# A nanobody against a DUF3297 family protein

One leucine, on a loop near the start of the target chain, is touched by both CDR1 and CDR3 of the starting nanobody. It belongs to a DUF3297 family protein from Sphingomonadaceae, and the sequence here may be just one domain of that protein.

Target: MADKKPLPDRLSLDPRSPHFDNEVLQHGVGIRFNGKEKINVEEYCISEGWIRMAVGKSRDRHGNPMTIKMNGAVEPFYEGDEKGPGEDAEA

Starting nanobody: QVQLQESGGGLVQAGGSLRLSCAVSGITFENYYFYWYRQAPGKQRELVAIISTRLDTLYADSAKGRFTISRDNTKNTVYLQMDNLKPEDTAVYYCNALLLGGRYWGQGTQVTVSS

Structure prediction before any mutation:
């Protein structure tokens, strides 16, 4: 539990990204953005101060889910296994 | 509420095939990355395969050439086709829907490969 590596400055879920890191992602990772927990985050960067989020059902010209980049204070944290389906999540 | 329901596991002879399914509800399915993990008793949980929102895939070395992950966004279902199964593939297989801040697990489906 306490042996998890420190959360990186930048982390992406995209396996093609240089910021993809399965060792981190195999654990639950939560995001606090401007002091509030956020869901639907695909990528964050602490030092540059942004998150990238999926936007509902919107699609780009290639048919892929649209994302937006939001600037603000980013604090990632490990959730562990305590977050069950629907009980502890704020949607 | 979010549900991930794995099915398709069971007992199979070495060299055989199984197709696992993961039926998903309660989320915007097409926005999630999906991972299959497996865990044998007394062993570490290990990644098997990933499929992105753009249908890009990544496989663990142990799965390459034998397993195929796919998804059907119209049926909200993720699949793992497992061919040429070996006894070392015996494990509980878990479907995982992943976005940061919104990770969800299924309950798992047992796969047992006998010699």
């Amino acid at each position: 539990m306490a042996d998890k590596k420190p959360l990186p400055d930048r982390l992406s879920l995209d396996p093609r990204s240089p910021h993809f890191d399965n060792e981190v992602l195999q654990h639950g990772v939560g995001i606090r953005f401007n002091g509030k927990e956020k869901i639907n985050v695909e990528e964050y960067c602490i030092s540059e101060g942004w998150i990238r989020m999926a936007v509902g059902k919107s699609r780009d010209r290639h048919g892929n889910p649209m994302t937006i980049k939001m600037n603000g204070a980013v604090e990632p944290f490990y959730e562990g296994d305590e977050k069950g389906p629907g009980e502890d999540a704020e949607a | 509420q979010v549900q991930l329901q794995e099915s398709g596991g069971g007992l199979v002879q070495a060299g055989g095939s199984l197709r696992l399914s993961c039926a998903v509800s309660g989320i915007t399915f097409e926005n999630y990355y999906f991972y299959w993990y497996r865990q044998a008793p007394g062993k570490q949980r290990e990644l098997v395969a990933i499929i992105s929102t753009r249908l890009d895939t990544l496989y663990a070395d142990s799965a390459k050439g034998r397993f195929t992950i796919s998804r059907d966004n119209t049926k909200n279902t993720v699949y793992l086709q497992m061919d040429n199964l070996k006894p070392e593939d015996t494990a509980v297989y878990y479907c995982n829907a992943l976005l940061l801040g919104g990770r969800y697990w299924g309950q798992g489906t047992q796969v047992t490969v006998s010699s």

That leucine is L13. Numbering is sequential along each chain and follows no antibody scheme. Every structure and every effect on binding described here is computed rather than measured. Each step mutates the parent sequence, the best design so far, and is compared with it.

## CDR3 and CDR1 at the centre of the site

What happens with L99F in CDR3? It is predicted to be damaging. The binder's L99 lies against target L13, N40 and E42, and a rigid ring may fit less easily there than a branched chain. The variant cannot be placed reliably, so this is only an inference.

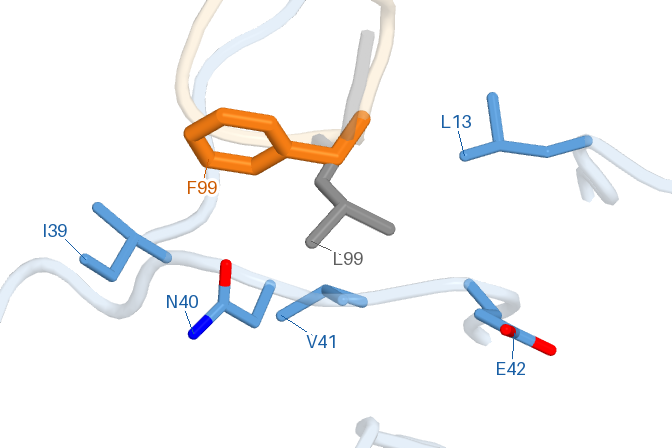
L99F near target L13, N40 and E42, with the old side chain gray, the new one orange and target residues blue. The close-ups each come from a single predicted structure, whose polar contacts are dashed; the text follows the consensus of the predictions, so the two can differ.

How about N31H in CDR1 together with R103I in CDR3? The pair is predicted to be tolerated, and the parent stays. Like asparagine, H31 touches target A54 and hydrogen-bonds to the G56 backbone. I103 gives up hydrogen bonds to the target backbone at L25, Q26 and H27, but rests against Q26 and G28, which may compensate.

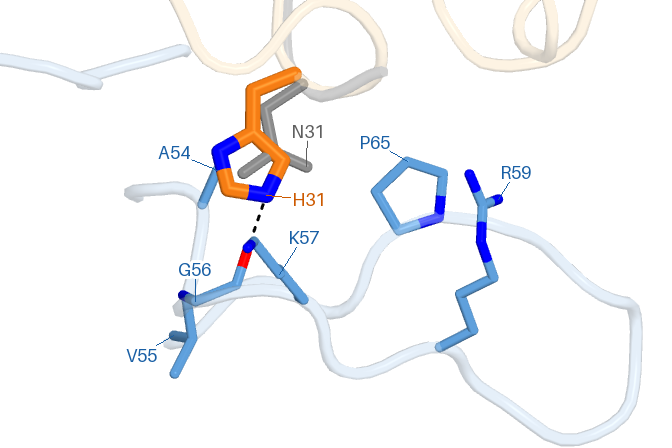
N31H beside target A54, G56 and K57.

What does Y33N do in CDR1? It brings a predicted loss. The binder's tyrosine covers target L13, D14, P15 and E42, while the variant has no dependable pose. Asparagine is probably too short and polar to replace that broad ring.

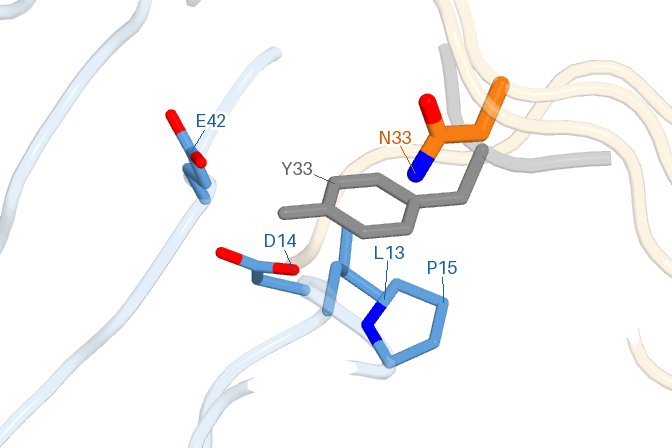
Y33N with target L13, D14, P15 and E42.

And L100K in CDR3? This is predicted to be damaging. The binder's L100 sits among target L13, V29, I31, V41 and Y44, and its backbone hydrogen-bonds with V41. The variant's placement is uncertain, but a charge would plausibly be costly in such a hydrophobic pocket.

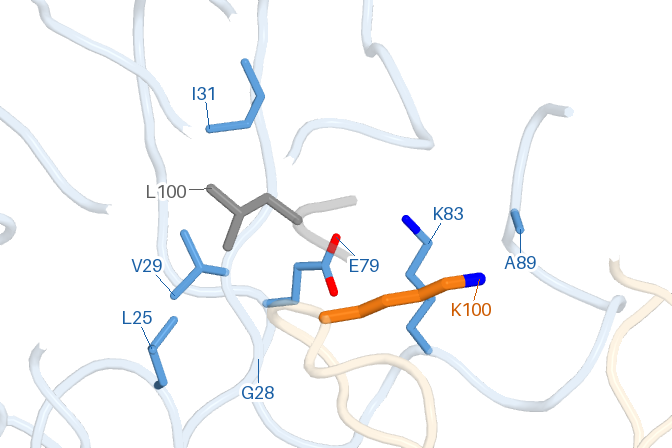
L100K laid onto the earlier design's pose, near target L25, V29 and I31.

What follows from G102S, also in CDR3? There is a large predicted gain, and the variant becomes the parent sequence. Glycine makes no steady contact, whereas serine hydrogen-bonds to target N40, including its backbone. That contact fades in later models, so serine may also help by restricting a flexible loop.

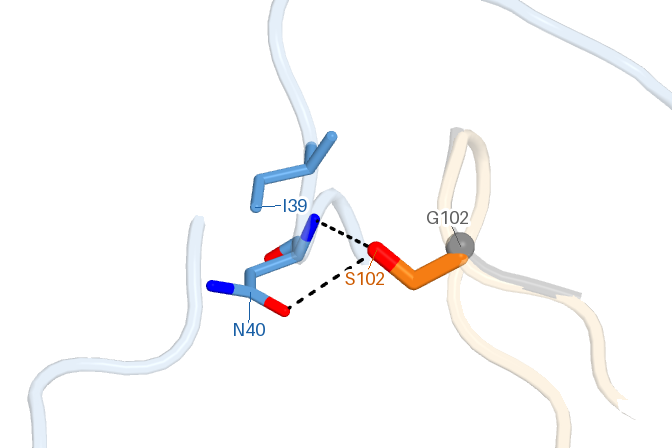
G102S beside target I39 and N40.

## The CDR2 and CDR1 flanks

What does L58Y change in CDR2? It is predicted to be neutral and is not kept. Either side chain rests on target P15, while the binder's Y33 loses its own contact with that proline. The larger ring seems to offer no net benefit.

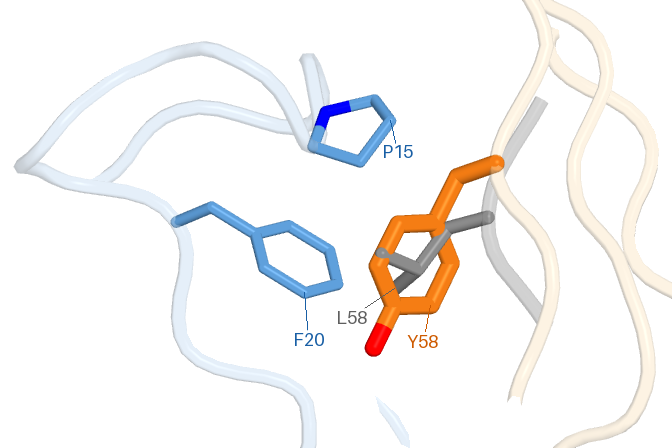
L58Y with target P15 and F20.

How do T28I and E30D fare in CDR1? Together they are predicted to be advantageous, and both enter the parent sequence. I28 keeps threonine's contact with target K57 and adds G56. D30 preserves the salt bridge to target R59 and now also lies against it. A snugger fit along this loop may explain the gain, though neither mutation can be credited alone.

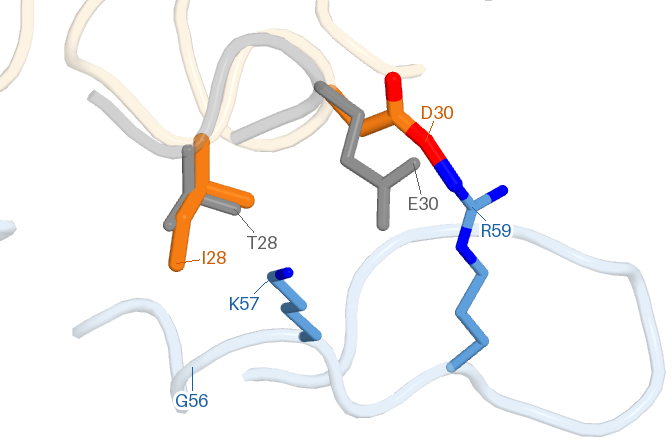
T28I and E30D beside target G56, K57 and R59.

What about D30H with N31S, on the same loop? The result is a predicted loss. H30 touches target K57 but forms no salt bridge with R59. S31 keeps the hydrogen bond to the target's G56 backbone but no longer reaches A54. Either the missing charge or the shorter side chain could be responsible.

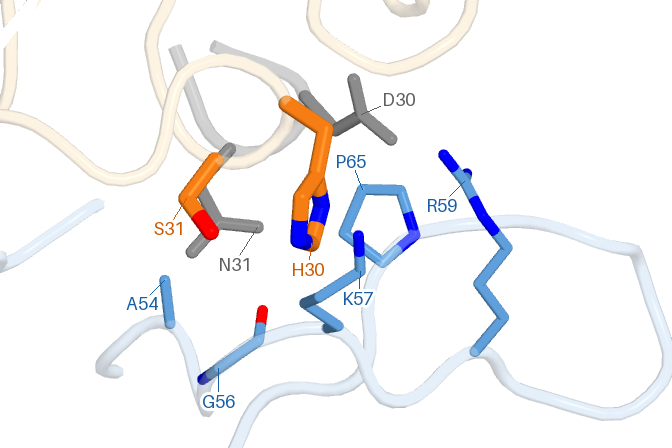
D30H and N31S near target A54, G56, K57 and R59.

## Where the three loops meet the target

What comes of Y33L in CDR1 with S102W in CDR3? They are predicted to be severely damaging, and no trustworthy pose emerges. Leucine lacks the ring of binder Y33 and the hydrogen bond it now makes to target E42. S102 only grazes target I39 and N40, yet tryptophan could crowd them or distort CDR3.

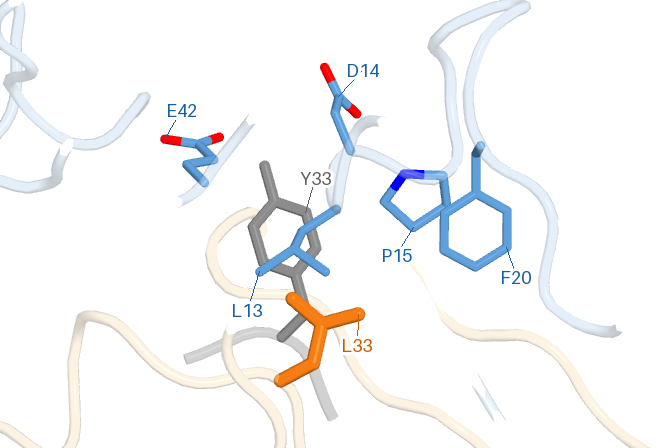
Y33L with target L13, D14, P15 and E42.

How does the design respond to Y35L in CDR1 and L100S in CDR3? It suffers a large predicted loss and cannot be placed with confidence. The binder's Y35 had been resting on target F20, a contact leucine may not reproduce. Small, polar serine would also leave the pocket around target V29, I31 and V41 poorly filled.

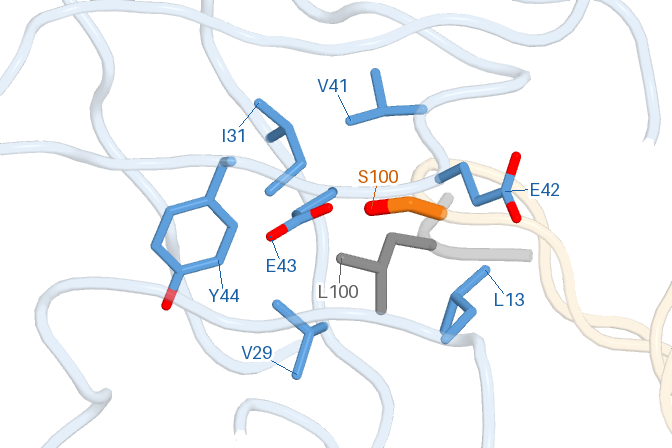
L100S among target L13, V29, I31, V41 and Y44.

And D56S in CDR2 with L100A in CDR3? The predicted loss is again large, with the pose unresolved. Serine cannot make the salt bridge that binder D56 forms with target R16. Alanine is nonpolar but probably too small for leucine's pocket, although the two effects cannot be separated.

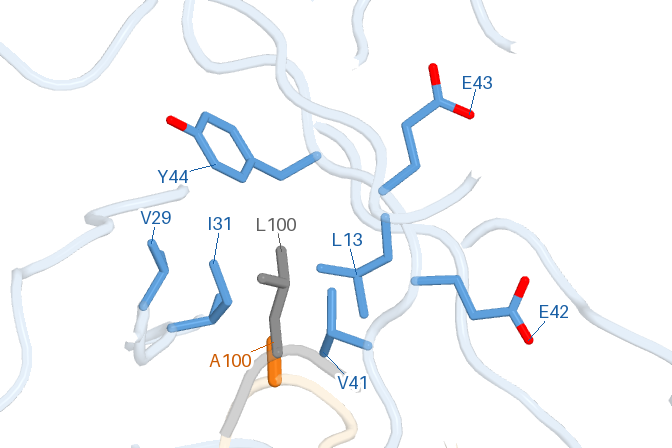
L100A among target L13, V29, I31, V41 and Y44.

What do R54F and D56Y do in CDR2? The pair is predicted to be damaging. F54 keeps the contact with target N64 and adds P65. Y56 lies against target P15 and R16, giving up the R16 salt bridge but also removing a like charge near D14. The added contacts evidently do not make up for changing both charged side chains.

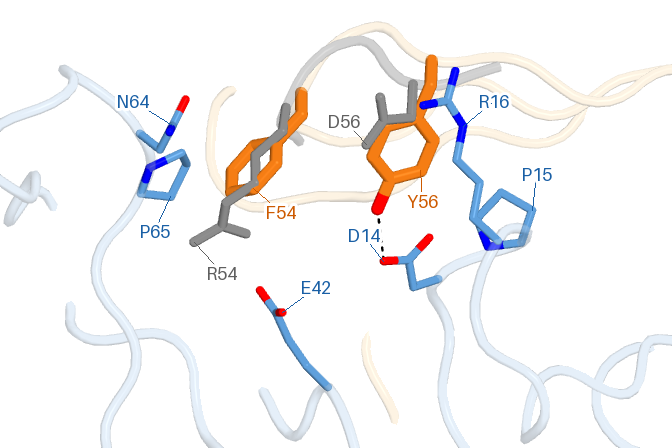
R54F and D56Y near target P15, R16, N64 and P65.

What about Y33K in CDR1 with L100F in CDR3? A large loss is predicted, and the model settles on no reliable arrangement. Lysine could in principle pair with target E42, but lacks the flat ring that covers L13. Phenylalanine is hydrophobic, yet may be the wrong shape for the pocket that binder L100 fills.

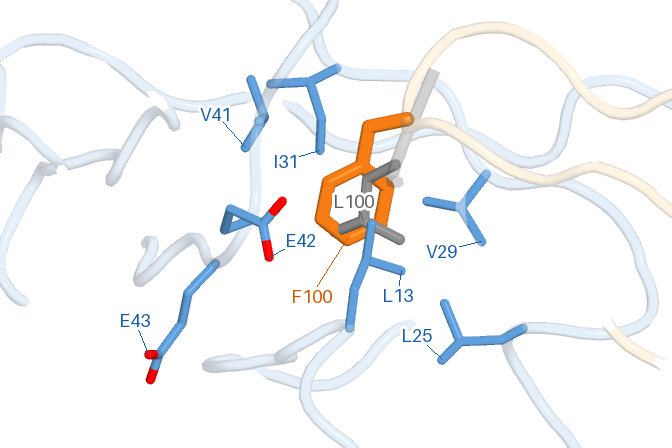
L100F near target L13, V29, I31 and V41.

How does Y35R in CDR1 fare alongside D56Y in CDR2? The combination is predicted to be advantageous and becomes the parent sequence. R35 trades contact with target F20 for a hydrogen bond to the L25 backbone, while Y56 rests on target R16.

Elsewhere, binder R103 lets go of the target's L25 backbone, meets G28 and forms a salt bridge with E82, and binder Y37 leaves target Q26. Since D56Y also appeared in a losing pair, R35 and this rearrangement are a plausible source of the gain, but no step isolates them.

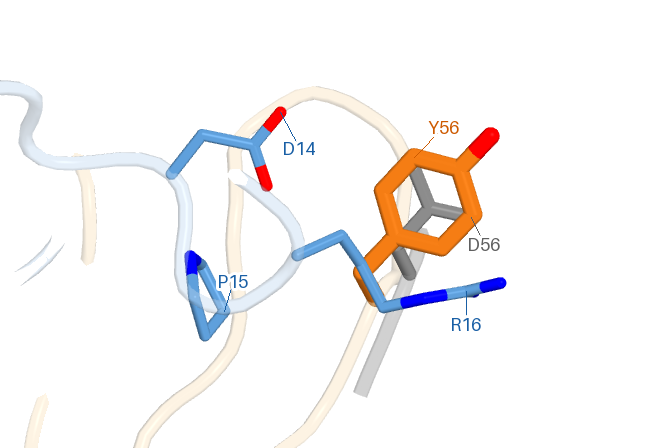
D56Y beside target D14, P15 and R16.

## CDR1 and the end of CDR3

What is the effect of I28L and Y33F in CDR1? They are predicted to be tolerated, leaving the parent in place. L28 touches target G56 and K57 just as isoleucine does. F33 stays against target L13 and E42, without the D14 contact or the E42 hydrogen bond. Binder Y32 and L100 lose hydrogen bonds to target N40, while binder R54 gains a salt bridge with target D60. At position 33, the ring appears to matter more than the hydroxyl.

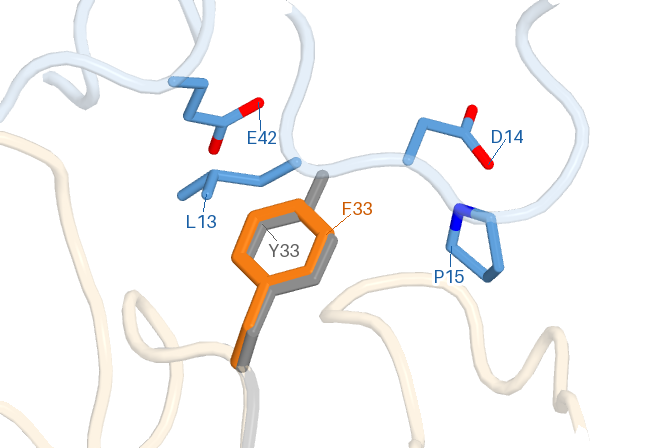
Y33F with target L13, D14, P15 and E42.

And N31W with Y33M, also in CDR1? This gives a predicted loss. W31 keeps the hydrogen bond to the target's G56 backbone and spreads over N40, A54, V55 and G56. M33, however, only brushes target L13 and F20, and binder Y32 and L100 lose their hydrogen bonds to N40. The missing ring is a likely cause, though tryptophan's bulk may contribute.

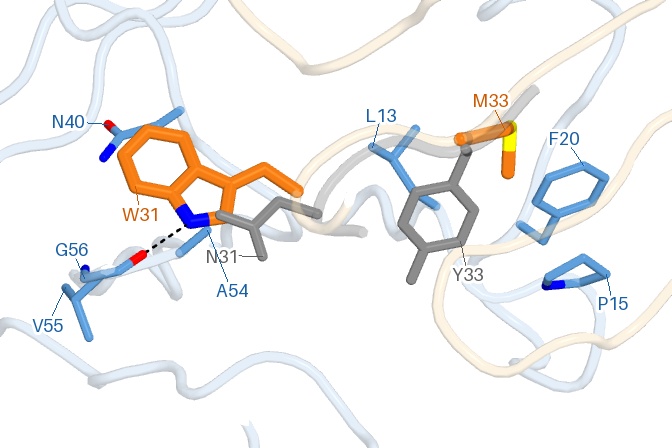
N31W and Y33M near target L13, F20, N40, A54 and G56.

What happens with I28M in CDR1 and R103K in CDR3? They are predicted to be strongly damaging. M28 retains the contacts with target G56 and K57. K103, despite its positive charge, loses the salt bridge to target E82 and scarcely meets H27 and G28. Even a conservative substitution can change where a side chain lands.

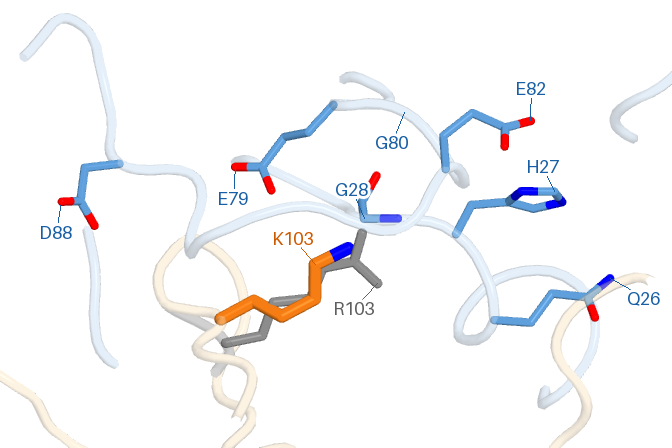
R103K near target H27, G28 and E82.

What of Y56D in CDR2 with R103N in CDR3? The pair is predicted to be tolerated, and the parent is unchanged. D56 regains its salt bridge with target R16, along with the like charge near D14. N103 only skims target G28 and E82, while binder S102 hydrogen-bonds to the target's N40 backbone. Gains may offset losses here, but the E82 salt bridge is clearly dispensable in this model, so its absence does not fully explain the previous step.

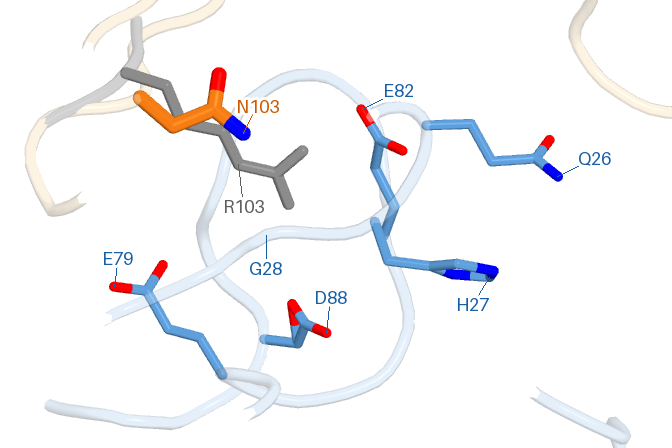
R103N near target G28 and E82.

## The whole interface

The best design carries T28I, E30D, Y35R, D56Y and G102S. It has a confidently modelled interface and a large predicted gain over the start.

Final nanobody: QVQLQESGGGLVQAGGSLRLSCAVSGIIFDNYYFRWYRQAPGKQRELVAIISTRLYTLYADSAKGRFTISRDNTKNTVYLQMDNLKPEDTAVYYCNALLLGSRYWGQGTQVTVSS

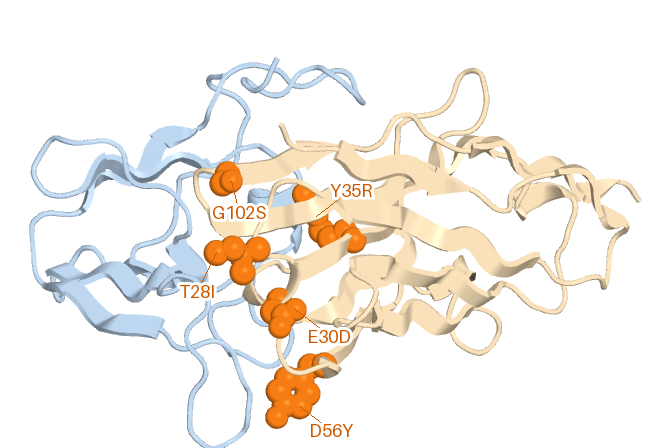
The final complex, with the target pale blue, the binder pale orange and the side chains that differ from the start as orange spheres.

What does this target want from a binder? At the centre, the predictions favor leucine at binder position 100, filling the pocket of target L11, L13, V29, I31, V41 and Y44. The binder backbone at 100 and 101 hydrogen-bonds with target N40, V41 and V29. They also favor an aromatic ring at binder position 33 over target L13 and E42, leucine over phenylalanine at 99, and serine over glycine at 102.

Around the edges, where the evidence comes from paired mutations, they favor a branched hydrophobic side chain at binder position 28 and an acid at 30 facing target R59. Arginine at binder position 35, reaching the target's L25 backbone, is favored in company with tyrosine at 56. Binder positions 56, 58 and 103 allow some variation, although the pair containing lysine at 103 fares badly.

The main things to avoid are removing the ring at binder position 33 and replacing leucine at 100 with something charged, small or aromatic. Every variant that does either is predicted to bind less well.